Mutating an antibody Fv against a phage integrase SAM-like domain

The antibody covered a mostly helical surface on a phage integrase SAM-like domain-containing protein from Bacteroidota, where exposed hydrophobic and polar side chains lay beside a loop carrying two acidic residues. Every structure and binding outcome here came from prediction, and none was measured.

Target sequence: MAGTFQKNTLIRYRNIRDLYLQHKTEDIPDTVVLRKYIYPIHAISRTTLNTILNTQIDKELLKFSTNGR

Starting antibody: VH: QVQLVQSGAEVKKPGASVKVSCKASGYTLYYSLINWMRQAPGQGLEWMGWIHKRINYETYADKFQGRVTFTLDTSISTAYMELSRLRSDDTAVYYCARRERENTPGLHYWGQGTLVTVSS VL: DVVMTQSPLSLPVTLGQPASISCRSSQSLYRPYSGNLLHWYLQKPGQSPQLLIYLVSNRESGVPDRFSGSGSGTDFTLKISRVEAEDVGVYYCMQSFPPPYTFGQGTKLEIK

This is the structural model for those sequences.
Amino acid sequence: MAGTFQKNTLIRYRNIRDLYLQHKTEDIPDTVVLRKYIYPIHAISRTTLNTILNTQIDKELLKFSTNGR
Amino acid sequence: QVQLVQSGAEVKKPGASVKVSCKASGYTLYYSLINWMRQAPGQGLEWMGWIHKRINYETYADKFQGRVTFTLDTSISTAYMELSRLRSDDTAVYYCARRERENTPGLHYWGQGTLVTVSS
Amino acid sequence: DVVMTQSPLSLPVTLGQPASISCRSSQSLYRPYSGNLLHWYLQKPGQSPQLLIYLVSNRESGVPDRFSGSGSGTDFTLKISRVEAEDVGVYYCMQSFPPPYTFGQGTKLEIK
């Protein structure tokens, strides 16, 4: 599907975003959050992290969870 | 060092709206995950949701979805919580809070609380 | 939603005696590389909640060493080795993963 996400991809994106939110403060750069807390689990690039943080994950997930249809 | 100072107590009638402010000092709010909680008289703490400016992300607990809106004005370091269509069971102290430490997603800094009383 | 269950809900204690508060979660709070995302708060009369212990067992700055936390997975405990008058208030456990964040019902500690 061009331009659409699979459900499992969005679930993984949500997990990564939640890790970011859990660890990010103004005293901790995004690169440190990625290196210390995200990369050991998910092995993503900085570009992929930025994509995830800019994705409307919760809105996209609603397409799958409300009716399974 | 970090302080969260909230707006004063409010008395509202059912059906009205209330907007509570939370002014941060010592920080910019751009990178902050600002949480909102409430506590009804004699009751426990209830999480209402959070907002994060950098990633343009807000979420609301299900029971408040559609009635609550969080906003941030980073130019004056102030977060806002607006709750609409107030009912008597919305009477509570409302708190803003945020974390500080790496690996401490717990809420280190709390505002002093804002009592909102909803009565006919 | 993760349900947090505290016991006891009321805890009268004689000054100088130990106190123990249990917190159980409806699912594991463990997250790889982050630990168990369980925190303890004290709300003294008329005050905002204050953080006592984060990530199960780490005391927040300024918290006396008579406070300690332990546990993992779904079972957690806050202990006060010798209760002092300033310890009066309501104690809450809170989980910070996954959202929505949820609190235990609270344990009211008072001096008898």

Numbering runs sequentially along each chain. Antibody residues are marked heavy or light, and all others belong to the target. Each round was built on and compared with the template, the best design so far.

Round 1 changed heavy arginine 99 to lysine, and the result was expected to be a stronger binder. In CDR-H3, the arginine had hydrogen-bonded to the backbone of Gln22 and His23, whereas the lysine kept only the packing against Thr25. The contacts did not explain the gain. This design became the template.

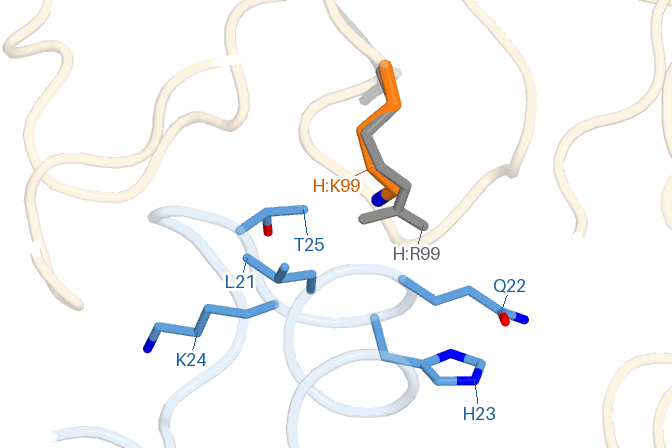
Heavy arginine 99 to lysine beside target Gln22, His23 and Thr25, with the old side chain gray, the new one orange and target residues blue. The close-ups each come from a single predicted structure, whose polar contacts are dashed; the description keeps to bonds found in a majority of the models.

Round 2 paired heavy leucine 33 to methionine with light tyrosine 33 to valine. A weaker binder was predicted, and neither mutation was kept. The methionine still touched Leu21, while the valine traded Pro40 for Tyr37 and retained Ile41, perhaps covering that hydrophobic patch less well than a ring.

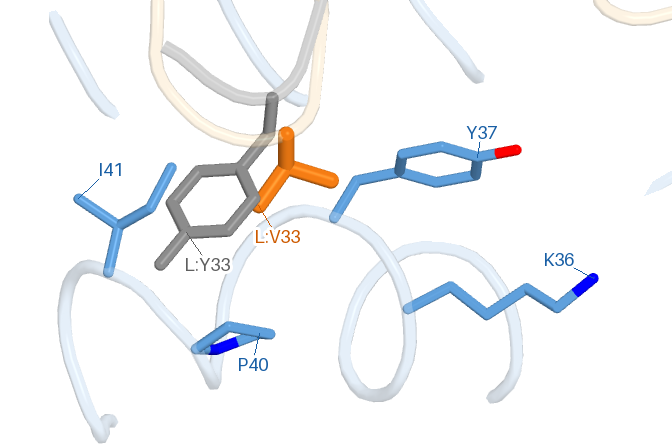
Light tyrosine 33 to valine near target Tyr37, Pro40 and Ile41.

Round 3, heavy histidine 52 to phenylalanine with light proline 98 to glutamine, gave a stronger predicted binder. The phenylalanine kept Leu21 and added Lys24, plausibly because a nonpolar ring suited their hydrocarbon portions. Light position 98 made no lasting contact either way, and heavy Lys99 gained hydrogen bonds to the target backbone. Both mutations were carried forward.

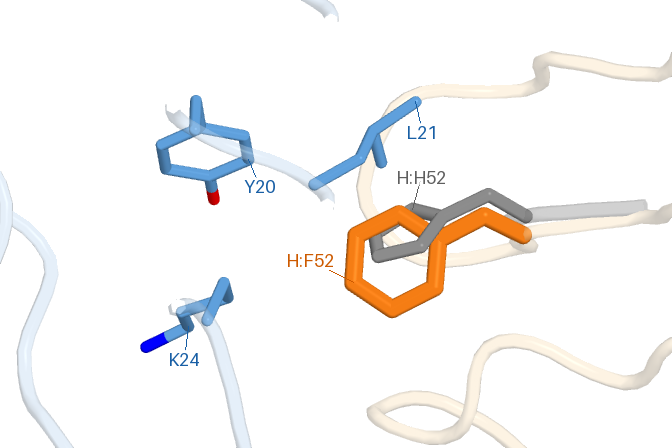
Heavy histidine 52 to phenylalanine near target Tyr20, Leu21 and Lys24.

Round 4 changed heavy arginine 54 to lysine and heavy glutamate 100 to serine. Expected to be a stronger binder, it became the template. The lysine preserved the salt bridge to Asp30 and added contacts with Tyr20 and Lys24. Heavy position 100 still only grazed Thr25, though removing its negative charge near the acidic loop may have helped.

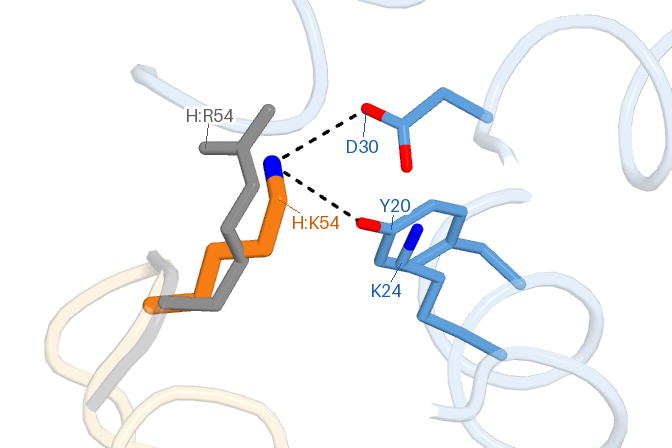
Heavy arginine 54 to lysine near target Tyr20, Lys24 and Asp30.

In round 5, heavy lysine 54 to tyrosine and heavy tyrosine 57 to tryptophan produced a far weaker predicted binder. The Asp30 salt bridge gave way to a hydrogen bond, and the tryptophan lost its predecessor's hydrogen bonds to Arg17 and Asp58. Either loss in CDR-H2 could have mattered, and the template stood.

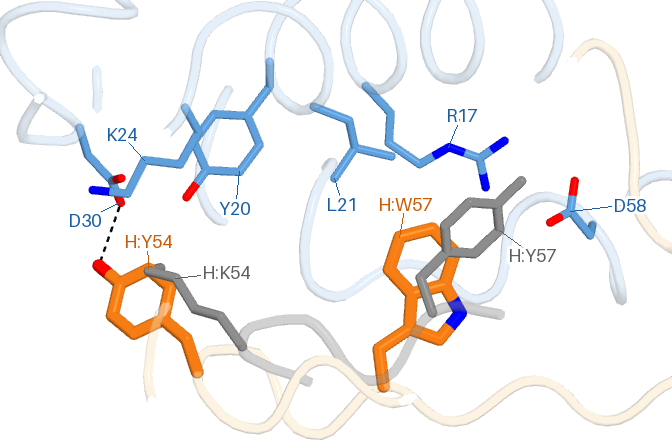
Heavy lysine 54 to tyrosine and heavy tyrosine 57 to tryptophan near target Arg17, Asp30 and Asp58.

Round 6 combined heavy isoleucine 55 to phenylalanine with heavy asparagine 103 to aspartate, and was expected to give a stronger binder. The phenylalanine kept Leu53, exchanged Arg17 for Tyr20 and Asn54, and made a backbone hydrogen bond to Gln56. The aspartate retained hydrogen bonds to His23 and Tyr37, while its charge allowed a salt bridge with Lys36. Both entered the template.

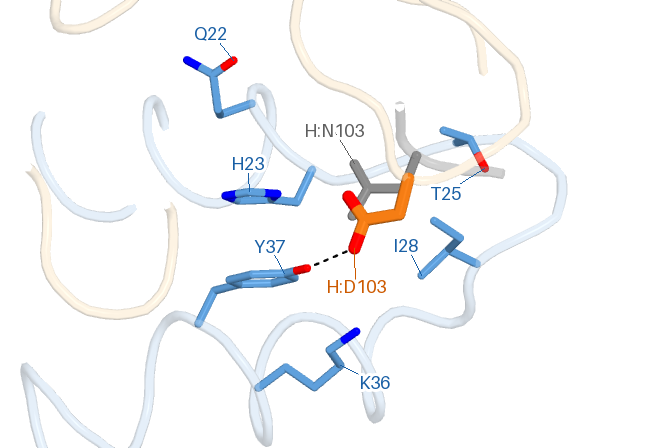
Heavy asparagine 103 to aspartate near target His23, Lys36 and Tyr37.

Round 7 changed light serine 34 to isoleucine and light leucine 37 to serine. The prediction was for a weaker binder, so both were dropped. The isoleucine touched Tyr37 but had no hydroxyl to bond with His23, and shortening the leucine removed its packing against Gln22.

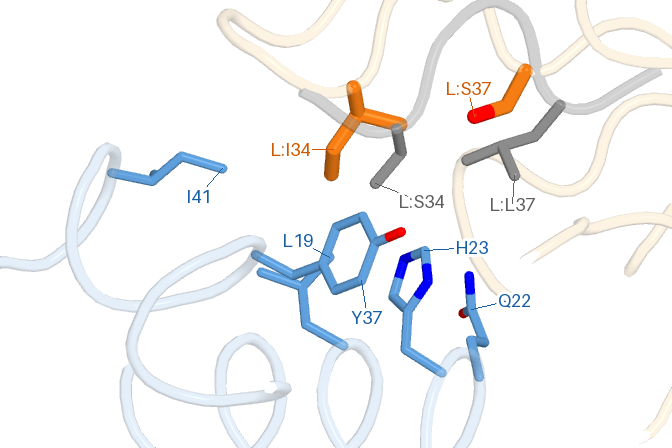
Light serine 34 to isoleucine and light leucine 37 to serine near target Gln22, His23 and Tyr37.

Round 8, heavy tyrosine 31 to leucine with light serine 34 to methionine, was expected to yield a weaker binder and was set aside. The leucine kept Glu26 and added Lys24. The methionine lay against His23 and Tyr37, but His23 lost its hydrogen bonds to both light position 34 and heavy Asp103, a likely cost.

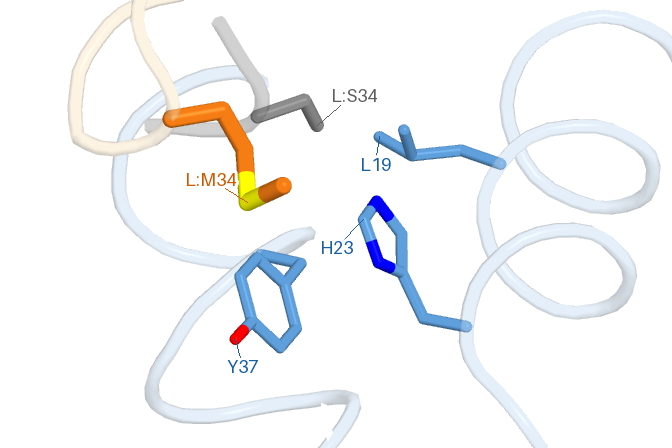
Light serine 34 to methionine near target His23 and Tyr37.

Round 9 made heavy phenylalanine 55 to isoleucine and light tyrosine 101 to leucine. Predicted binding was about the same, and the template stayed. The isoleucine returned to Arg17 and Leu53, and the leucine gave up a marginal contact with Gln22. This hinted that heavy Asp103 had mattered more in round 6, without isolating it.

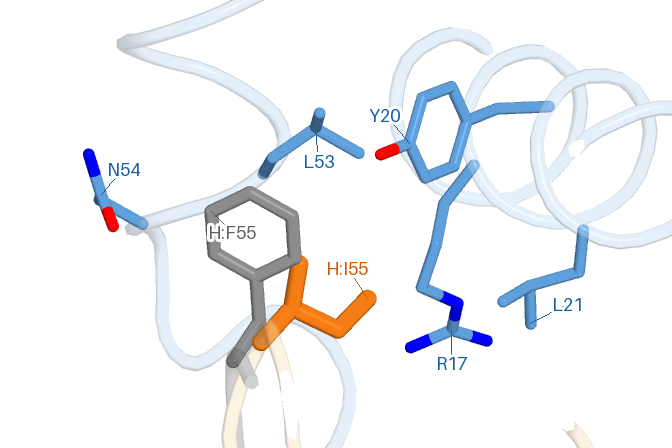
Heavy phenylalanine 55 to isoleucine near target Arg17, Tyr20 and Leu53.

In round 10, heavy leucine 33 to alanine accompanied heavy arginine 101 to histidine. The variant was expected to be a far weaker binder and was discarded. It could not be placed reliably on the target, so its contacts were unknown. The leucine had covered Leu21 and the arginine had formed a salt bridge with Asp27, roles their replacements probably could not fill.

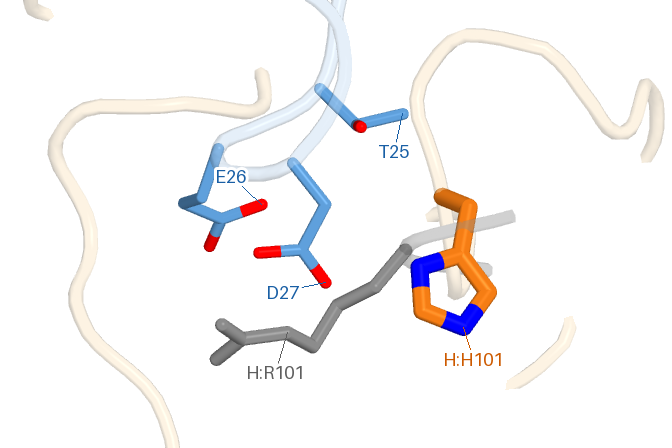
Heavy arginine 101 to histidine, laid onto the template's pose, near target Thr25, Glu26 and Asp27.

Round 11, heavy phenylalanine 55 to tyrosine, left predicted binding essentially unchanged and was not adopted. The ring kept the same contacts, and its hydroxyl added a hydrogen bond to Asp30 that brought no evident benefit.

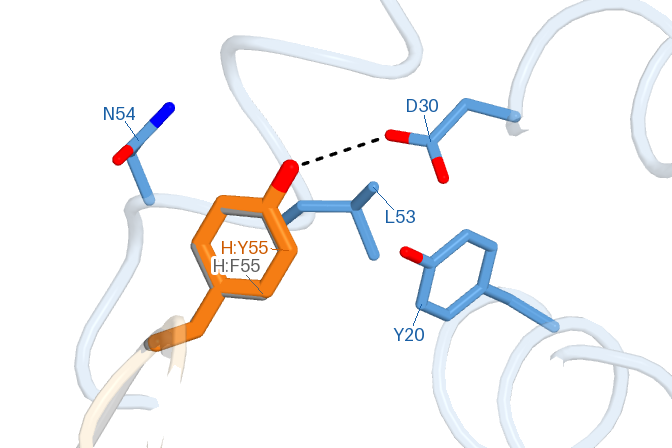
Heavy phenylalanine 55 to tyrosine near target Tyr20, Asp30 and Leu53.

Round 12 changed light tyrosine 33 to alanine and light serine 96 to proline. A far weaker binder was expected, and the template held. The alanine still reached Pro40 and Ile41, though with much less surface to offer, and the proline lacked the serine's side-chain hydrogen bond to Gln22. Light Ser34 and heavy Asp103 also lost their bonds to His23, suggesting a wider disturbance.

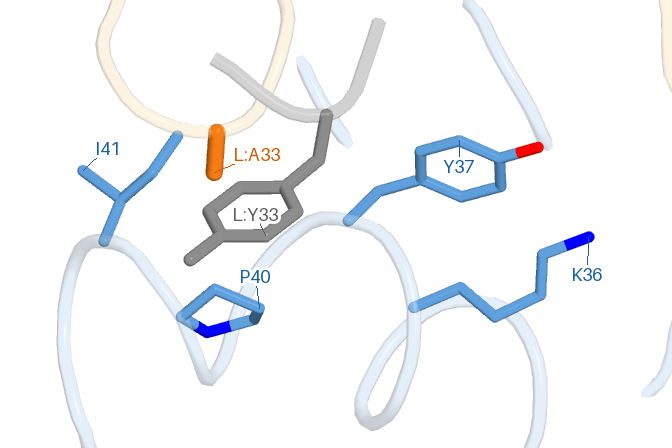
Light tyrosine 33 to alanine near target Pro40 and Ile41.

In round 13, heavy phenylalanine 55 to methionine gave a weaker predicted binder and was not kept. Only the Leu53 contact survived. Phenylalanine, tyrosine and isoleucine had each also reached Tyr20 or Arg17, so bridging the two helices may have been what counted.

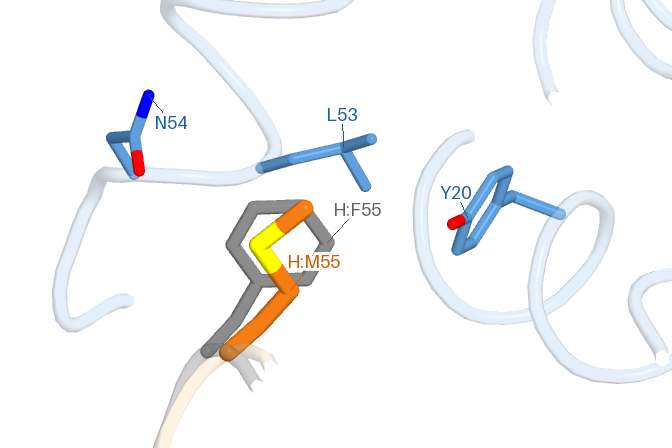
Heavy phenylalanine 55 to methionine near target Tyr20, Leu53 and Asn54.

Round 14 reverted heavy lysine 99 to arginine. This was expected to be a weaker binder, in agreement with round 1, so the lysine stayed. The arginine kept Thr25 and added a hydrogen bond to the Gln22 backbone, again leaving the preference unexplained.

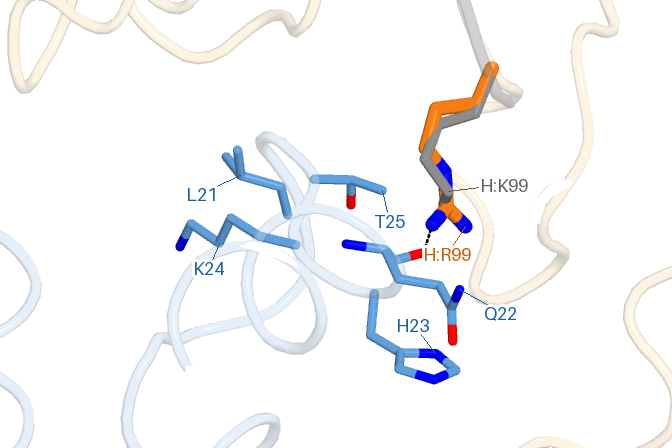
Heavy lysine 99 to arginine near target Gln22 and Thr25.

Round 15 joined heavy phenylalanine 52 to histidine with heavy serine 100 to leucine. Predicted to be a far weaker binder, it had no trustworthy pose and was dropped. The phenylalanine had rested against Tyr20 and Leu21, while the serine only brushed Thr25. Poorer packing or added bulk in CDR-H3 could have been responsible.

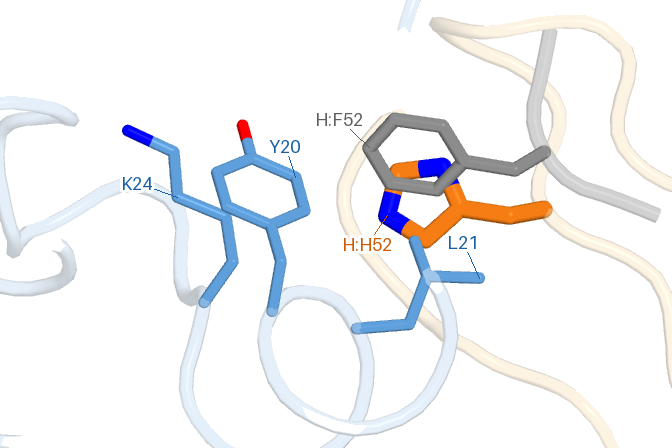
Heavy phenylalanine 52 to histidine near target Tyr20, Leu21 and Lys24.

Round 16 introduced heavy lysine 99 to leucine and light serine 34 to histidine, and the design was expected to be a far weaker binder. The leucine met Gln22 instead of Thr25. The histidine made new contacts with Tyr37 and Ile41, yet His23 lost the same hydrogen bonds as in round 8. Neither mutation was retained.

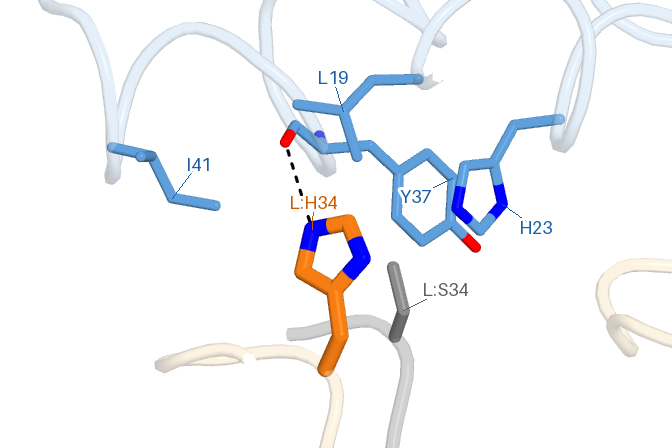
Light serine 34 to histidine near target His23, Tyr37 and Ile41.

Round 17 combined heavy phenylalanine 55 to isoleucine with heavy lysine 99 to arginine. A weaker binder was predicted, leaving the template in place. The isoleucine settled on Arg17 and Leu53, and the arginine bonded to the Gln22 backbone. Rounds 9 and 14 pointed to the arginine as the likelier cause.

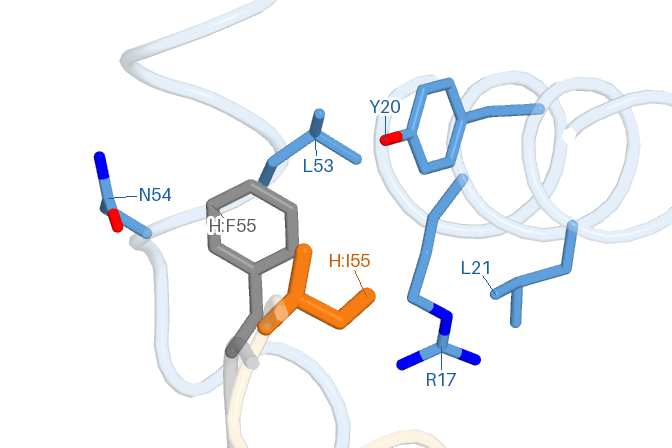
Heavy phenylalanine 55 to isoleucine beside target Arg17, Tyr20 and Leu53.

Round 18 changed heavy arginine 101 to glutamate and light tyrosine 33 to aspartate. It was expected to be a far weaker binder and was rejected. No reliable pose emerged, but the glutamate would presumably be repelled by Glu26 and Asp27, and the aspartate would bring a charge to nonpolar Pro40 and Ile41.

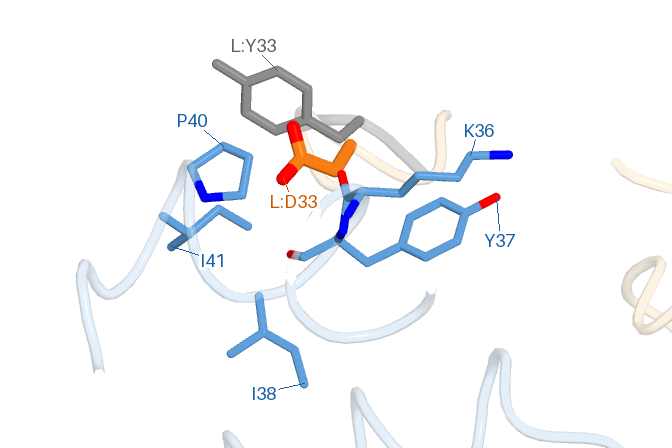
Light tyrosine 33 to aspartate, laid onto the template's pose, near target Pro40 and Ile41.

The best design was the template from round 6, expected to be a far stronger binder than the start. Its new residues were heavy Phe52, Lys54, Phe55, Lys99, Ser100 and Asp103, and light Gln98.

Final antibody: VH: QVQLVQSGAEVKKPGASVKVSCKASGYTLYYSLINWMRQAPGQGLEWMGWIFKKFNYETYADKFQGRVTFTLDTSISTAYMELSRLRSDDTAVYYCARKSREDTPGLHYWGQGTLVTVSS VL: DVVMTQSPLSLPVTLGQPASISCRSSQSLYRPYSGNLLHWYLQKPGQSPQLLIYLVSNRESGVPDRFSGSGSGTDFTLKISRVEAEDVGVYYCMQSFQPPYTFGQGTKLEIK

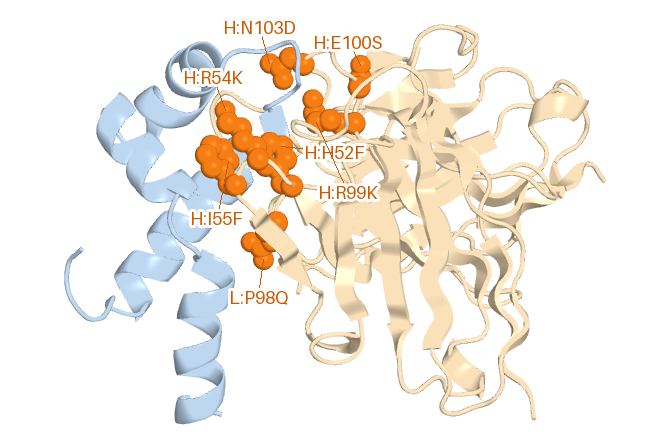
The final complex, with the target pale blue, the antibody pale orange and the mutated side chains as orange spheres.

Overall, the predictions favored hydrophobic cover for target Leu21 from heavy Leu33, Trp50, Phe52 and Tyr57, and for Pro40 and Ile41 from light Tyr33. Near Leu53, heavy position 55 accepted phenylalanine, tyrosine and apparently isoleucine. The favored design also matched charges, setting heavy Lys54 against Asp30, heavy Arg98 against Glu26, heavy Arg101 against Asp27 and heavy Asp103 against Lys36. Small hydroxyl side chains at light positions 34 and 96 supplied hydrogen bonds to His23 and Gln22.

Single mutations argued against methionine at heavy position 55 and against arginine in place of heavy Lys99. Paired mutations, which left individual blame uncertain, argued against bulk at light position 34, shrinking the hydrophobic cover, and removing positive charges that faced the target's acidic residues. An added contact alone was a poor guide to stronger predicted binding.